The starting design was a nanobody (VHH) modelled against a DNA-binding MarR family transcriptional regulator from Sphingomonadales.

Target sequence: MSDASLSGWMRALVGYVRSGEPDLTNRQMALLMIVYLTPGPHTVRGLARVLGVSKPVVTRALNTLGALGYLRRERDQDDRRNVFVVRTSSGADFLEGFKRNIRGSERGGDRDPDRRPALGQLAHAHR

Starting nanobody: QVQLQESGGGLVQAGGSLRLSCVASGRTISDDVSVWFRQAPGKERKFVAAILGRHTNYAESVKGRFTISRDNAKNTVHLQMNSLKPEDTAVYYCHSDDRRSDEEYWGKGTQVTVSS

Predicted starting complex, target first:
């Protein structure tokens, strides 16, 4: 990742912090984005596999995101043993705000055709 | 040891008000997601309200009647319950989710009884 790309990521994060939106952990944000940006159905086991974490970790994140109104769990009408993780209008609105922060950072960044080795993603630490 | 202690429950007539408090000890909860749940007899525990920073979220059944708030100086979360109905009768539980350590904490609950 180039320094320009990392600066763009920094500006998006600063925009998110300034937005006054709830300050989600990296794990919570990643789980939220998986549910909204990839096709379902989403289950606890499936999300645990994608994130590379245990089912209890996913369950805690779902409980928290659910309490904030950003996700909910819905029992399958045809087989009540099945529970799916579904989107909400509030979660969609939150991510629209995040997309605007990303777009704002891209407007501030300039393309640099002479890019150099990229650094890794910095979203590994829990804040 | 971390403990959450609810108070403010009791018996009240329909249309009345109660204010629940949840005092935390053993850690500061100002950065936690704080949640109120309730459990009616024979029913599963259900979400009531949550707060993180300035963001709040409410169950549909309590919107406009209940207000969650936090007093960081007293390490306390409150639930102001107005226009109470008999269907609000339940044990109310305080929950706090520690975002840093993957720990969660539960209070022992406080009984709210609303008579018609």
């Amino acid at each position: 990742m180039s320094d320009a790309s990392l600066s763009g990521w920094m500006r998006a994060l600063v925009g998110y912090v300034r937005s006054g939106e709830p300050d989600l952990t990296n794990r919570q944000m990643a789980l939220l984005m998986i549910v909204y940006l990839t096709p379902g159905p989403h289950t606890v086991r499936g999300l645990a596999r994608v994130l590379g974490v245990s089912k209890p970790v996913v369950t805690r994140a779902l409980n928290t995101l659910g309490a904030l109104g950003y996700l909910r769990r819905e029992r399958d009408q045809d087989d009540r043993r099945n529970v799916f993780v579904v989107r909400t209008s509030s979660g969609a609105d939150f991510l629209e705000g995040f997309k605007r922060n990303i777009r704002g950072s891209e407007r501030g960044g300039d393309r640099d055709p002479d890019r150099r080795p990229a650094l890794g993603q910095l979203a590994h630490a829990h804040r | 040891q971390v403990q959450l202690q609810e108070s403010g429950g009791g018996l009240v007539q329909a249309g009345g008000s109660l204010r629940l408090s949840c005092v935390a000890s053993g850690r500061t909860i100002s950065d936690d997601v704080s949640v109120w749940f309730r459990q009616a007899p024979g029913k599963e525990r259900k979400f009531v309200a949550a707060i993180l920073g300035r963001h709040t979220n409410y169950a549909e059944s309590v919107k406009g009647r209940f207000t969650i708030s936090r007093d960081n100086a007293k390490n306390t979360v409150h639930l102001q319950m107005n226009s109470l109905k008999p269907e609000d009768t339940a044990v109310y539980y305080c929950h706090s989710d520690d975002r840093r350590s993957d720990e969660e904490y539960w209070g022992k609950g406080t009984q709210v009884t609303v008579s018609s």

All structures were predicted, and each outcome came from comparing computed interfaces rather than from measurement. Numbering runs sequentially along each chain and follows no antibody scheme. Every mutation was made in the binder, on the best design so far, called the template.

The nanobody sat across a target helix and neighbouring loops. Its V35, F47 and A50 surrounded target A67, while V33 in CDR1 met target T64. In CDR2, L52 and H55 covered target P22 and L68, and H55 and N57 hydrogen-bonded to the target backbone. CDR3 supplied salt bridges, from D97 and E104 to target R60 and from D102 to target R27.

## Candidate 1: D97→S

Following D97→S, the nanobody was predicted to bind more strongly. Aspartate had paired with target R60 and hydrogen-bonded to target T64, whereas serine only grazed T64. Removing a charge may have relieved an acid-rich CDR3, and binder H55 also gained a hydrogen bond to target Y70. This became the template.

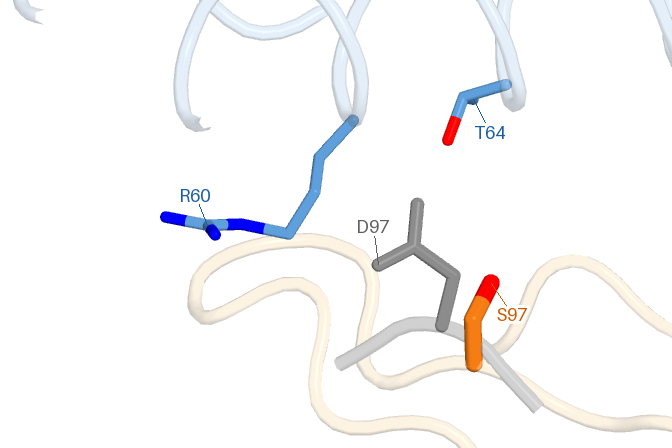
D97→S near target R60 and T64, with the old side chain gray, the new one orange and target residues blue. The close-ups each come from a single predicted structure, whose polar contacts are dashed; the discussion ignores those that don't recur across predictions.

## Candidate 2: D102→E

Here D102→E raised predicted binding greatly. In the template, aspartate formed a salt bridge with target R60. Glutamate still lay against R60 but hydrogen-bonded to target Q28, T64 and the A61 backbone. Its extra methylene probably brought these partners within reach. The mutation was carried forward alongside S97.

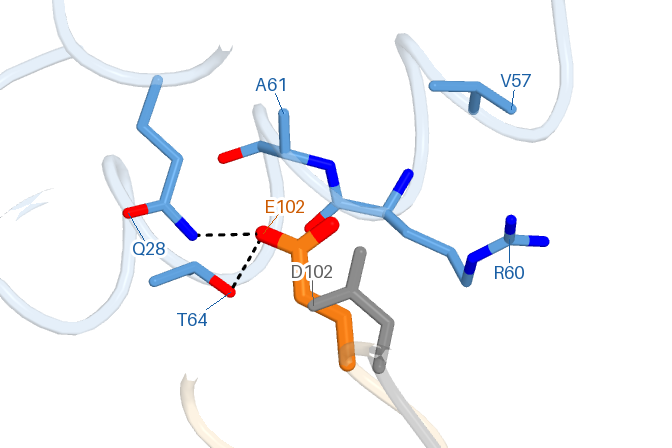
D102→E among target Q28, R60, A61 and T64.

## Candidate 3: H55→W

The modelled interface after H55→W was plausibly far less stable. Histidine had rested against target P22, L68 and Y70 and bonded to the L68 backbone. The mutant could not be placed reliably, so poor accommodation of the larger ring remained a guess.

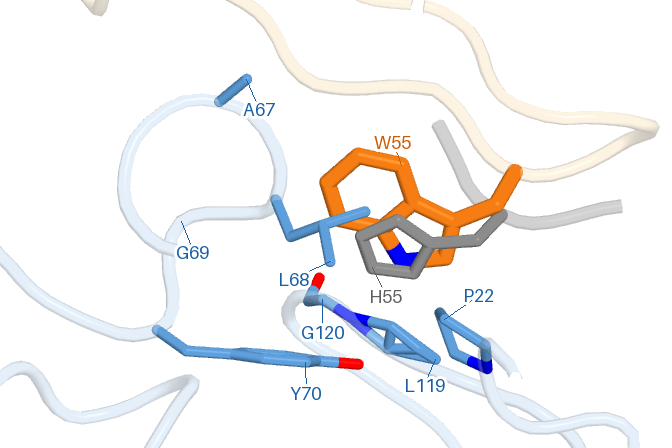
H55→W near target P22, L68 and Y70.

## Candidate 4: E102→G

E102→G was flagged in the prediction as probably looser than the template. Glycine lost the hydrogen bonds to target Q28, T64 and A61 and scarcely reached R60, supporting the idea that this site rewarded a long polar side chain.

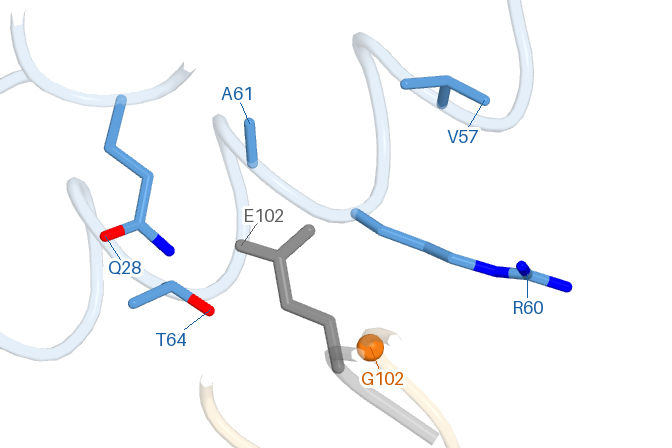
E102→G near target Q28, R60, A61 and T64.

## Candidate 5: R99→F

The CDR3 mutant R99→F was computed to be affinity-reducing. Arginine had hydrogen-bonded to the target D23 backbone and, through its own backbone, to target Q28. Phenylalanine leaned on target D23, L24 and T64 instead, which apparently did not repay the lost bonds.

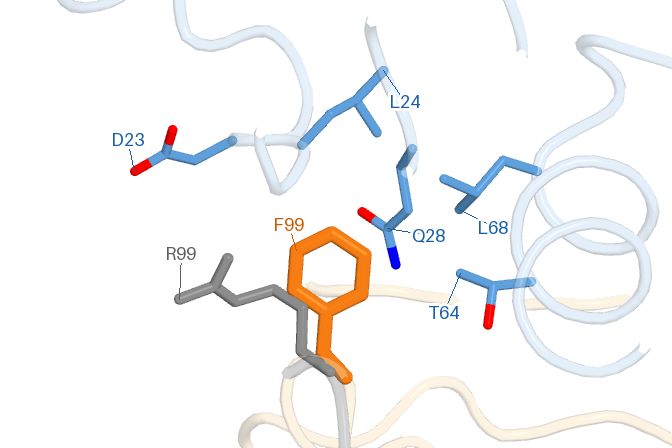
R99→F beside target D23, L24, Q28 and T64.

## Candidate 6: L52→M

Following L52→M, the nanobody was expected to bind about as strongly as before. Methionine kept leucine's contact with target L68 and added target P22. Either hydrophobic side chain seemed adequate, and the template retained leucine.

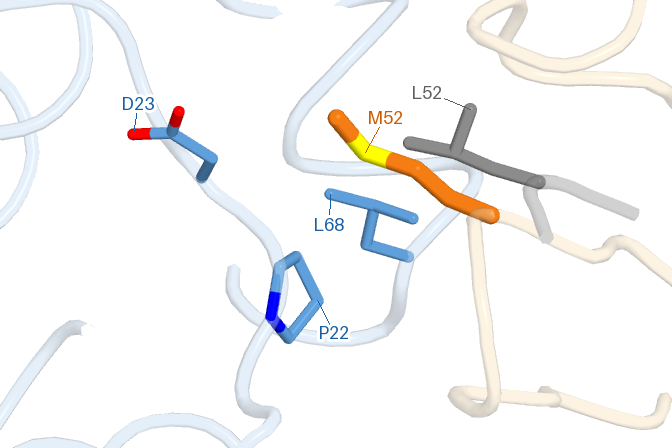
L52→M beside target P22, D23 and L68.

## Candidate 7: S97→V and R99→F

Here S97→V with R99→F lowered predicted binding. Serine had no lasting contact, and valine merely brushed target T64. F99 lay against target D23, L24, Q28 and T64 but lacked arginine's bond to the D23 backbone. The result resembled R99→F alone, leaving valine's contribution unclear.

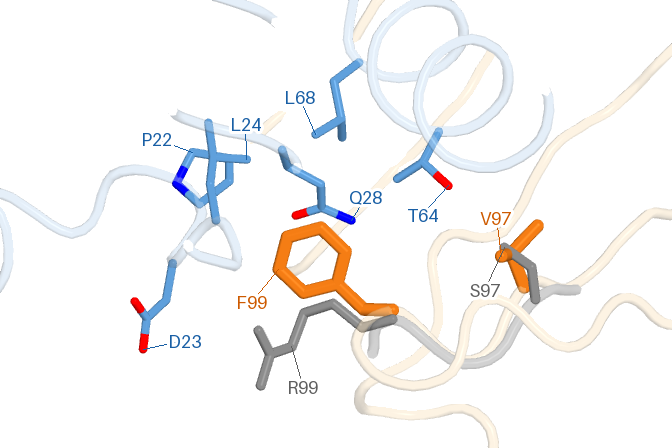
S97→V and R99→F near target D23, L24, Q28 and T64.

## Candidate 8: D31→G and E102→D

After D31→G and E102→D, the computed interface was plausibly much less stable. Position 31 in CDR1 made no persistent contact in either form. D102 formed a salt bridge with target R27 but gave up the bonds to target Q28, T64 and A61. Because this reversed candidate 2, the shorter acid was the likely cause, although G31 may have contributed.

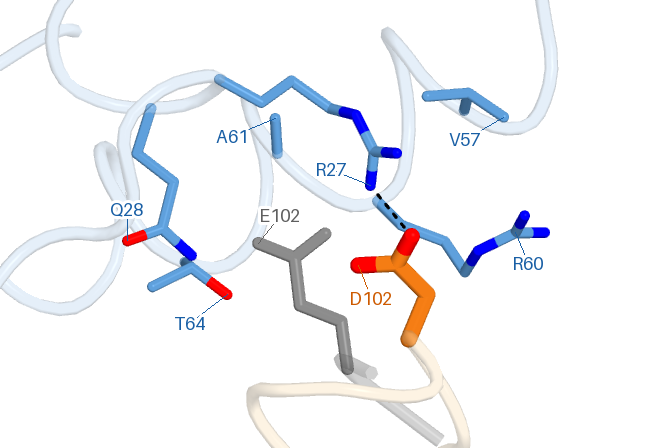
E102→D among target R27, Q28, R60, A61 and T64.

## Candidate 9: R99→N

R99→N was flagged as probably looser than the template in the model. Asparagine hydrogen-bonded to the target D23 backbone and to target Q28. However, binder E102 exchanged its bonds to target Q28 and T64 for a salt bridge with R60, suggesting an indirect cost.

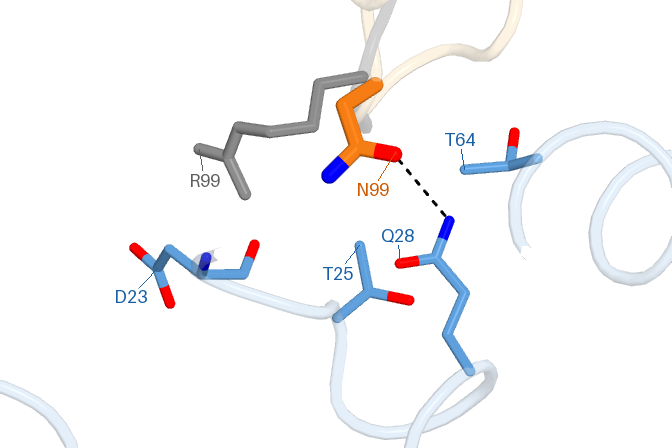
R99→N near target D23, Q28 and T64.

## Candidate 10: N57→W

For N57→W, the predicted classification was strongly affinity-reducing. Asparagine had bonded to the target A67 backbone while resting against target L68. Tryptophan may have been too bulky for that close approach, but there was no trustworthy pose to check.

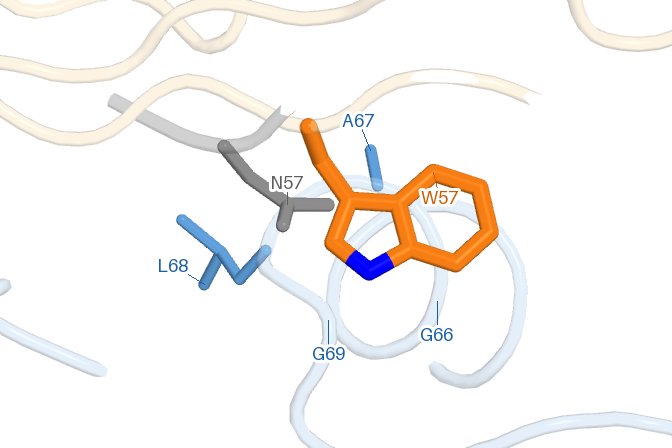
N57→W beside target A67, L68 and G69.

## Candidate 11: R99→W and R100→K

Following R99→W and R100→K, the nanobody was predicted to bind far more weakly. W99 settled on target T25 without the former bonds to target D23 and Q28. Position 100 only skimmed T25 with either residue. The contacts pointed to position 99, though neither mutation was tested alone.

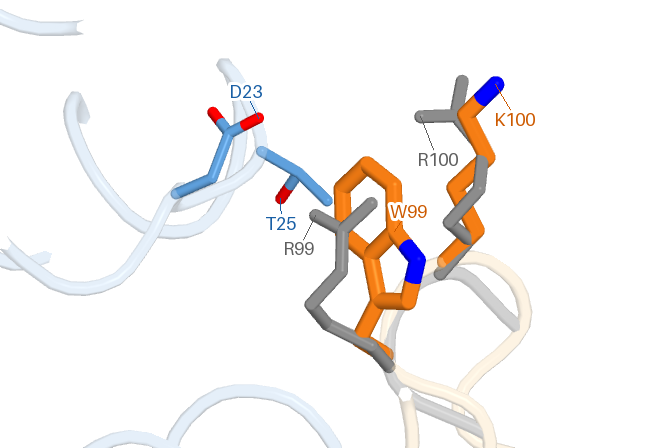
R99→W and R100→K near target D23 and T25.

## Candidate 12: R54→K

Here R54→K kept computed binding roughly steady. This CDR2 arginine made only glancing contact with target G20, and lysine held no partner, so little seemed to depend on it. The template kept arginine.

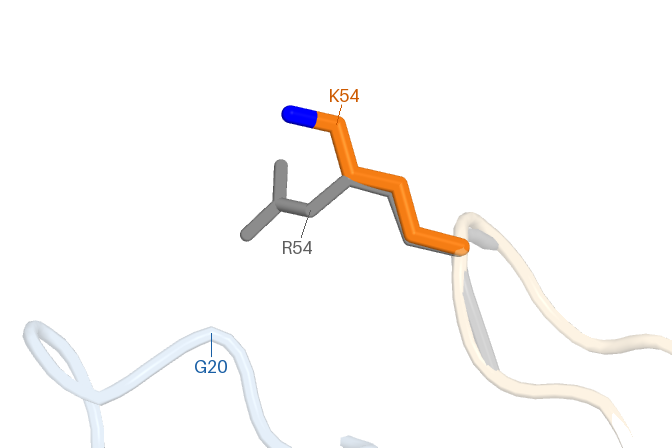
R54→K near target G20.

## Candidate 13: H55→Y

The predicted interface after H55→Y was plausibly far less stable. Like histidine, tyrosine met target P22, L68 and Y70 and bonded to the L68 backbone. The contacts did not explain the loss.

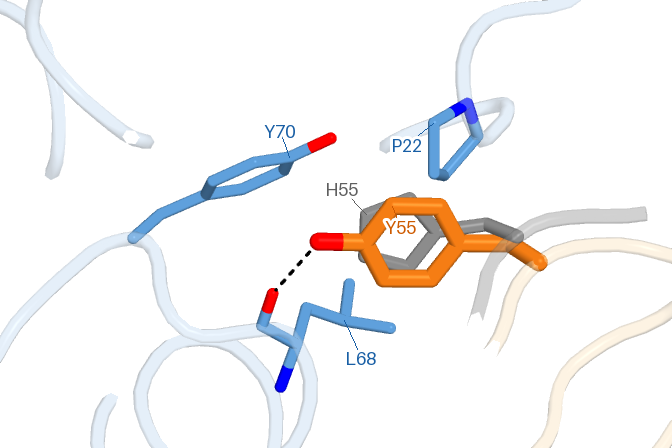
H55→Y beside target P22, L68 and Y70.

## Candidate 14: V33→A

V33→A was flagged by the calculation as probably much looser than the template. Valine had only light contact with target T64, A67 and L68, yet alanine yielded no dependable binding arrangement. The branched side chain may have filled space over the helix or supported the binder's loops.

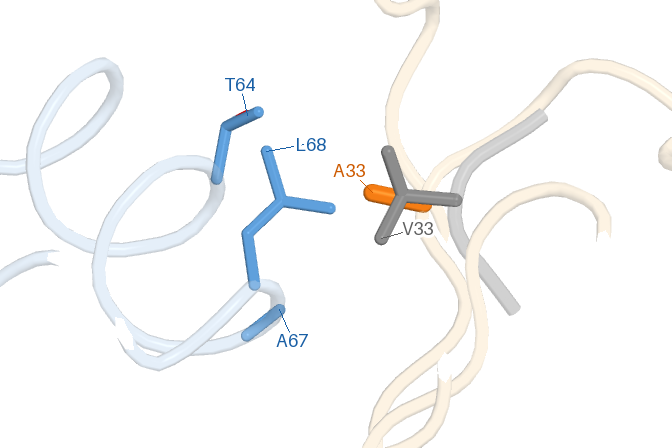
V33→A near target T64, A67 and L68.

## Candidate 15: R99→G

The mutant R99→G was computed to be sharply affinity-reducing. Glycine lost the bonds to target D23 and Q28, only grazing T25, R27 and Q28. Binder E102 also lost its bonds to target Q28 and T64, and a new salt bridge from binder E104 to target R60 did not compensate. Arginine may have helped to organise CDR3.

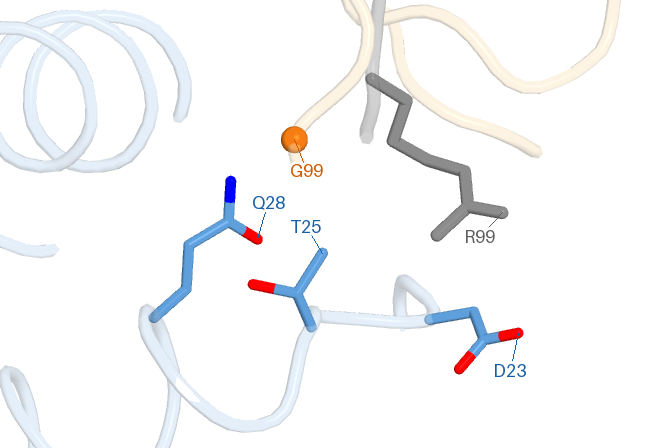
R99→G near target D23, T25 and Q28.

## Candidate 16: H55→L and N57→S

Following H55→L and N57→S, the nanobody was expected to bind far more weakly. The original residues had bonded to the target backbone at L68 and A67, respectively. No reliable pose emerged, and the two effects could not be separated.

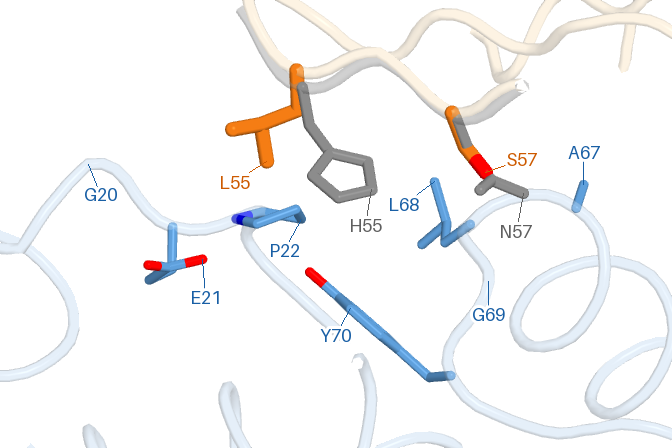
H55→L and N57→S laid onto the template's pose, near target P22, A67, L68 and Y70.

## Candidate 17: H55→W and S97→V

Here H55→W with S97→V raised predicted binding, and the pose shifted. W55 covered target P22, L68 and Y70 without histidine's backbone bond. V97 nestled against target N63, T64 and A67, where serine had held no contact. Binder V33 and V35 gained packing on target A67 as F47 and A50 lost it, and V33 replaced L52 against target L68.

W55 alone had fared very poorly, and V97 was never tried alone. The pair may have allowed a seating that suited both, and both were kept.

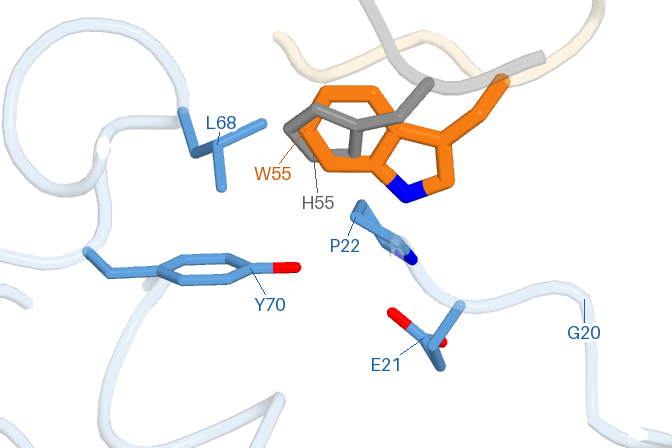
H55→W near target P22, L68 and Y70.

## The resulting design

Candidate 17 was the best overall, carrying H55→W, D97→V and D102→E, and was predicted to bind far better than the start.

Final nanobody: QVQLQESGGGLVQAGGSLRLSCVASGRTISDDVSVWFRQAPGKERKFVAAILGRWTNYAESVKGRFTISRDNAKNTVHLQMNSLKPEDTAVYYCHSVDRRSEEEYWGKGTQVTVSS

Its interface was modelled with confidence. Binder N57 now hydrogen-bonded to target S90 and the L68 backbone, while binder F47 rested on target L68 and G69. Binder E44 lay near target E74, a possible source of repulsion that went untested.

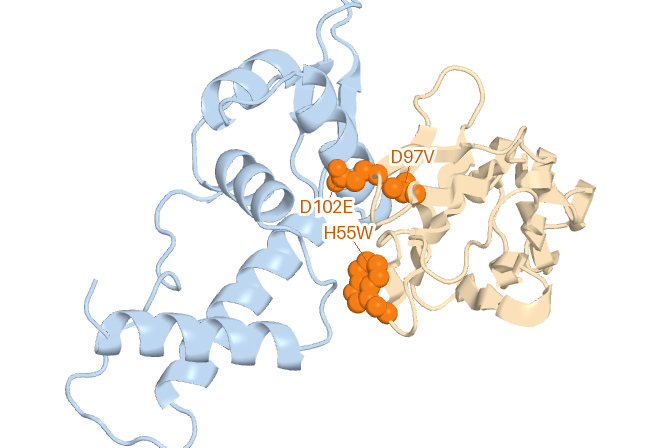
The final complex, with the target pale blue, the binder pale orange and side chains that differ from the start as orange spheres.

## What the predictions favored

The predictions favored hydrophobic cover over target A67, L68, P22 and Y70, supplied by binder V33, V35, F47, L52 and the W55–V97 pair. Around it they favored well-placed hydrogen bonds: a glutamate at binder position 102 long enough to reach target Q28 and T64, arginine at 99 against the target D23 backbone, and a compact asparagine at 57. Binder positions 52 and 54 tolerated conservative swaps.

They disfavored shortening binder E102 or V33, every tested replacement of R99, tryptophan at 57 and, in the starting design, aspartate at 97. Salt bridges did not make up for losing the hydrogen bonds of E102, and a larger ring at 55 was favored only as tryptophan accompanied by valine at 97.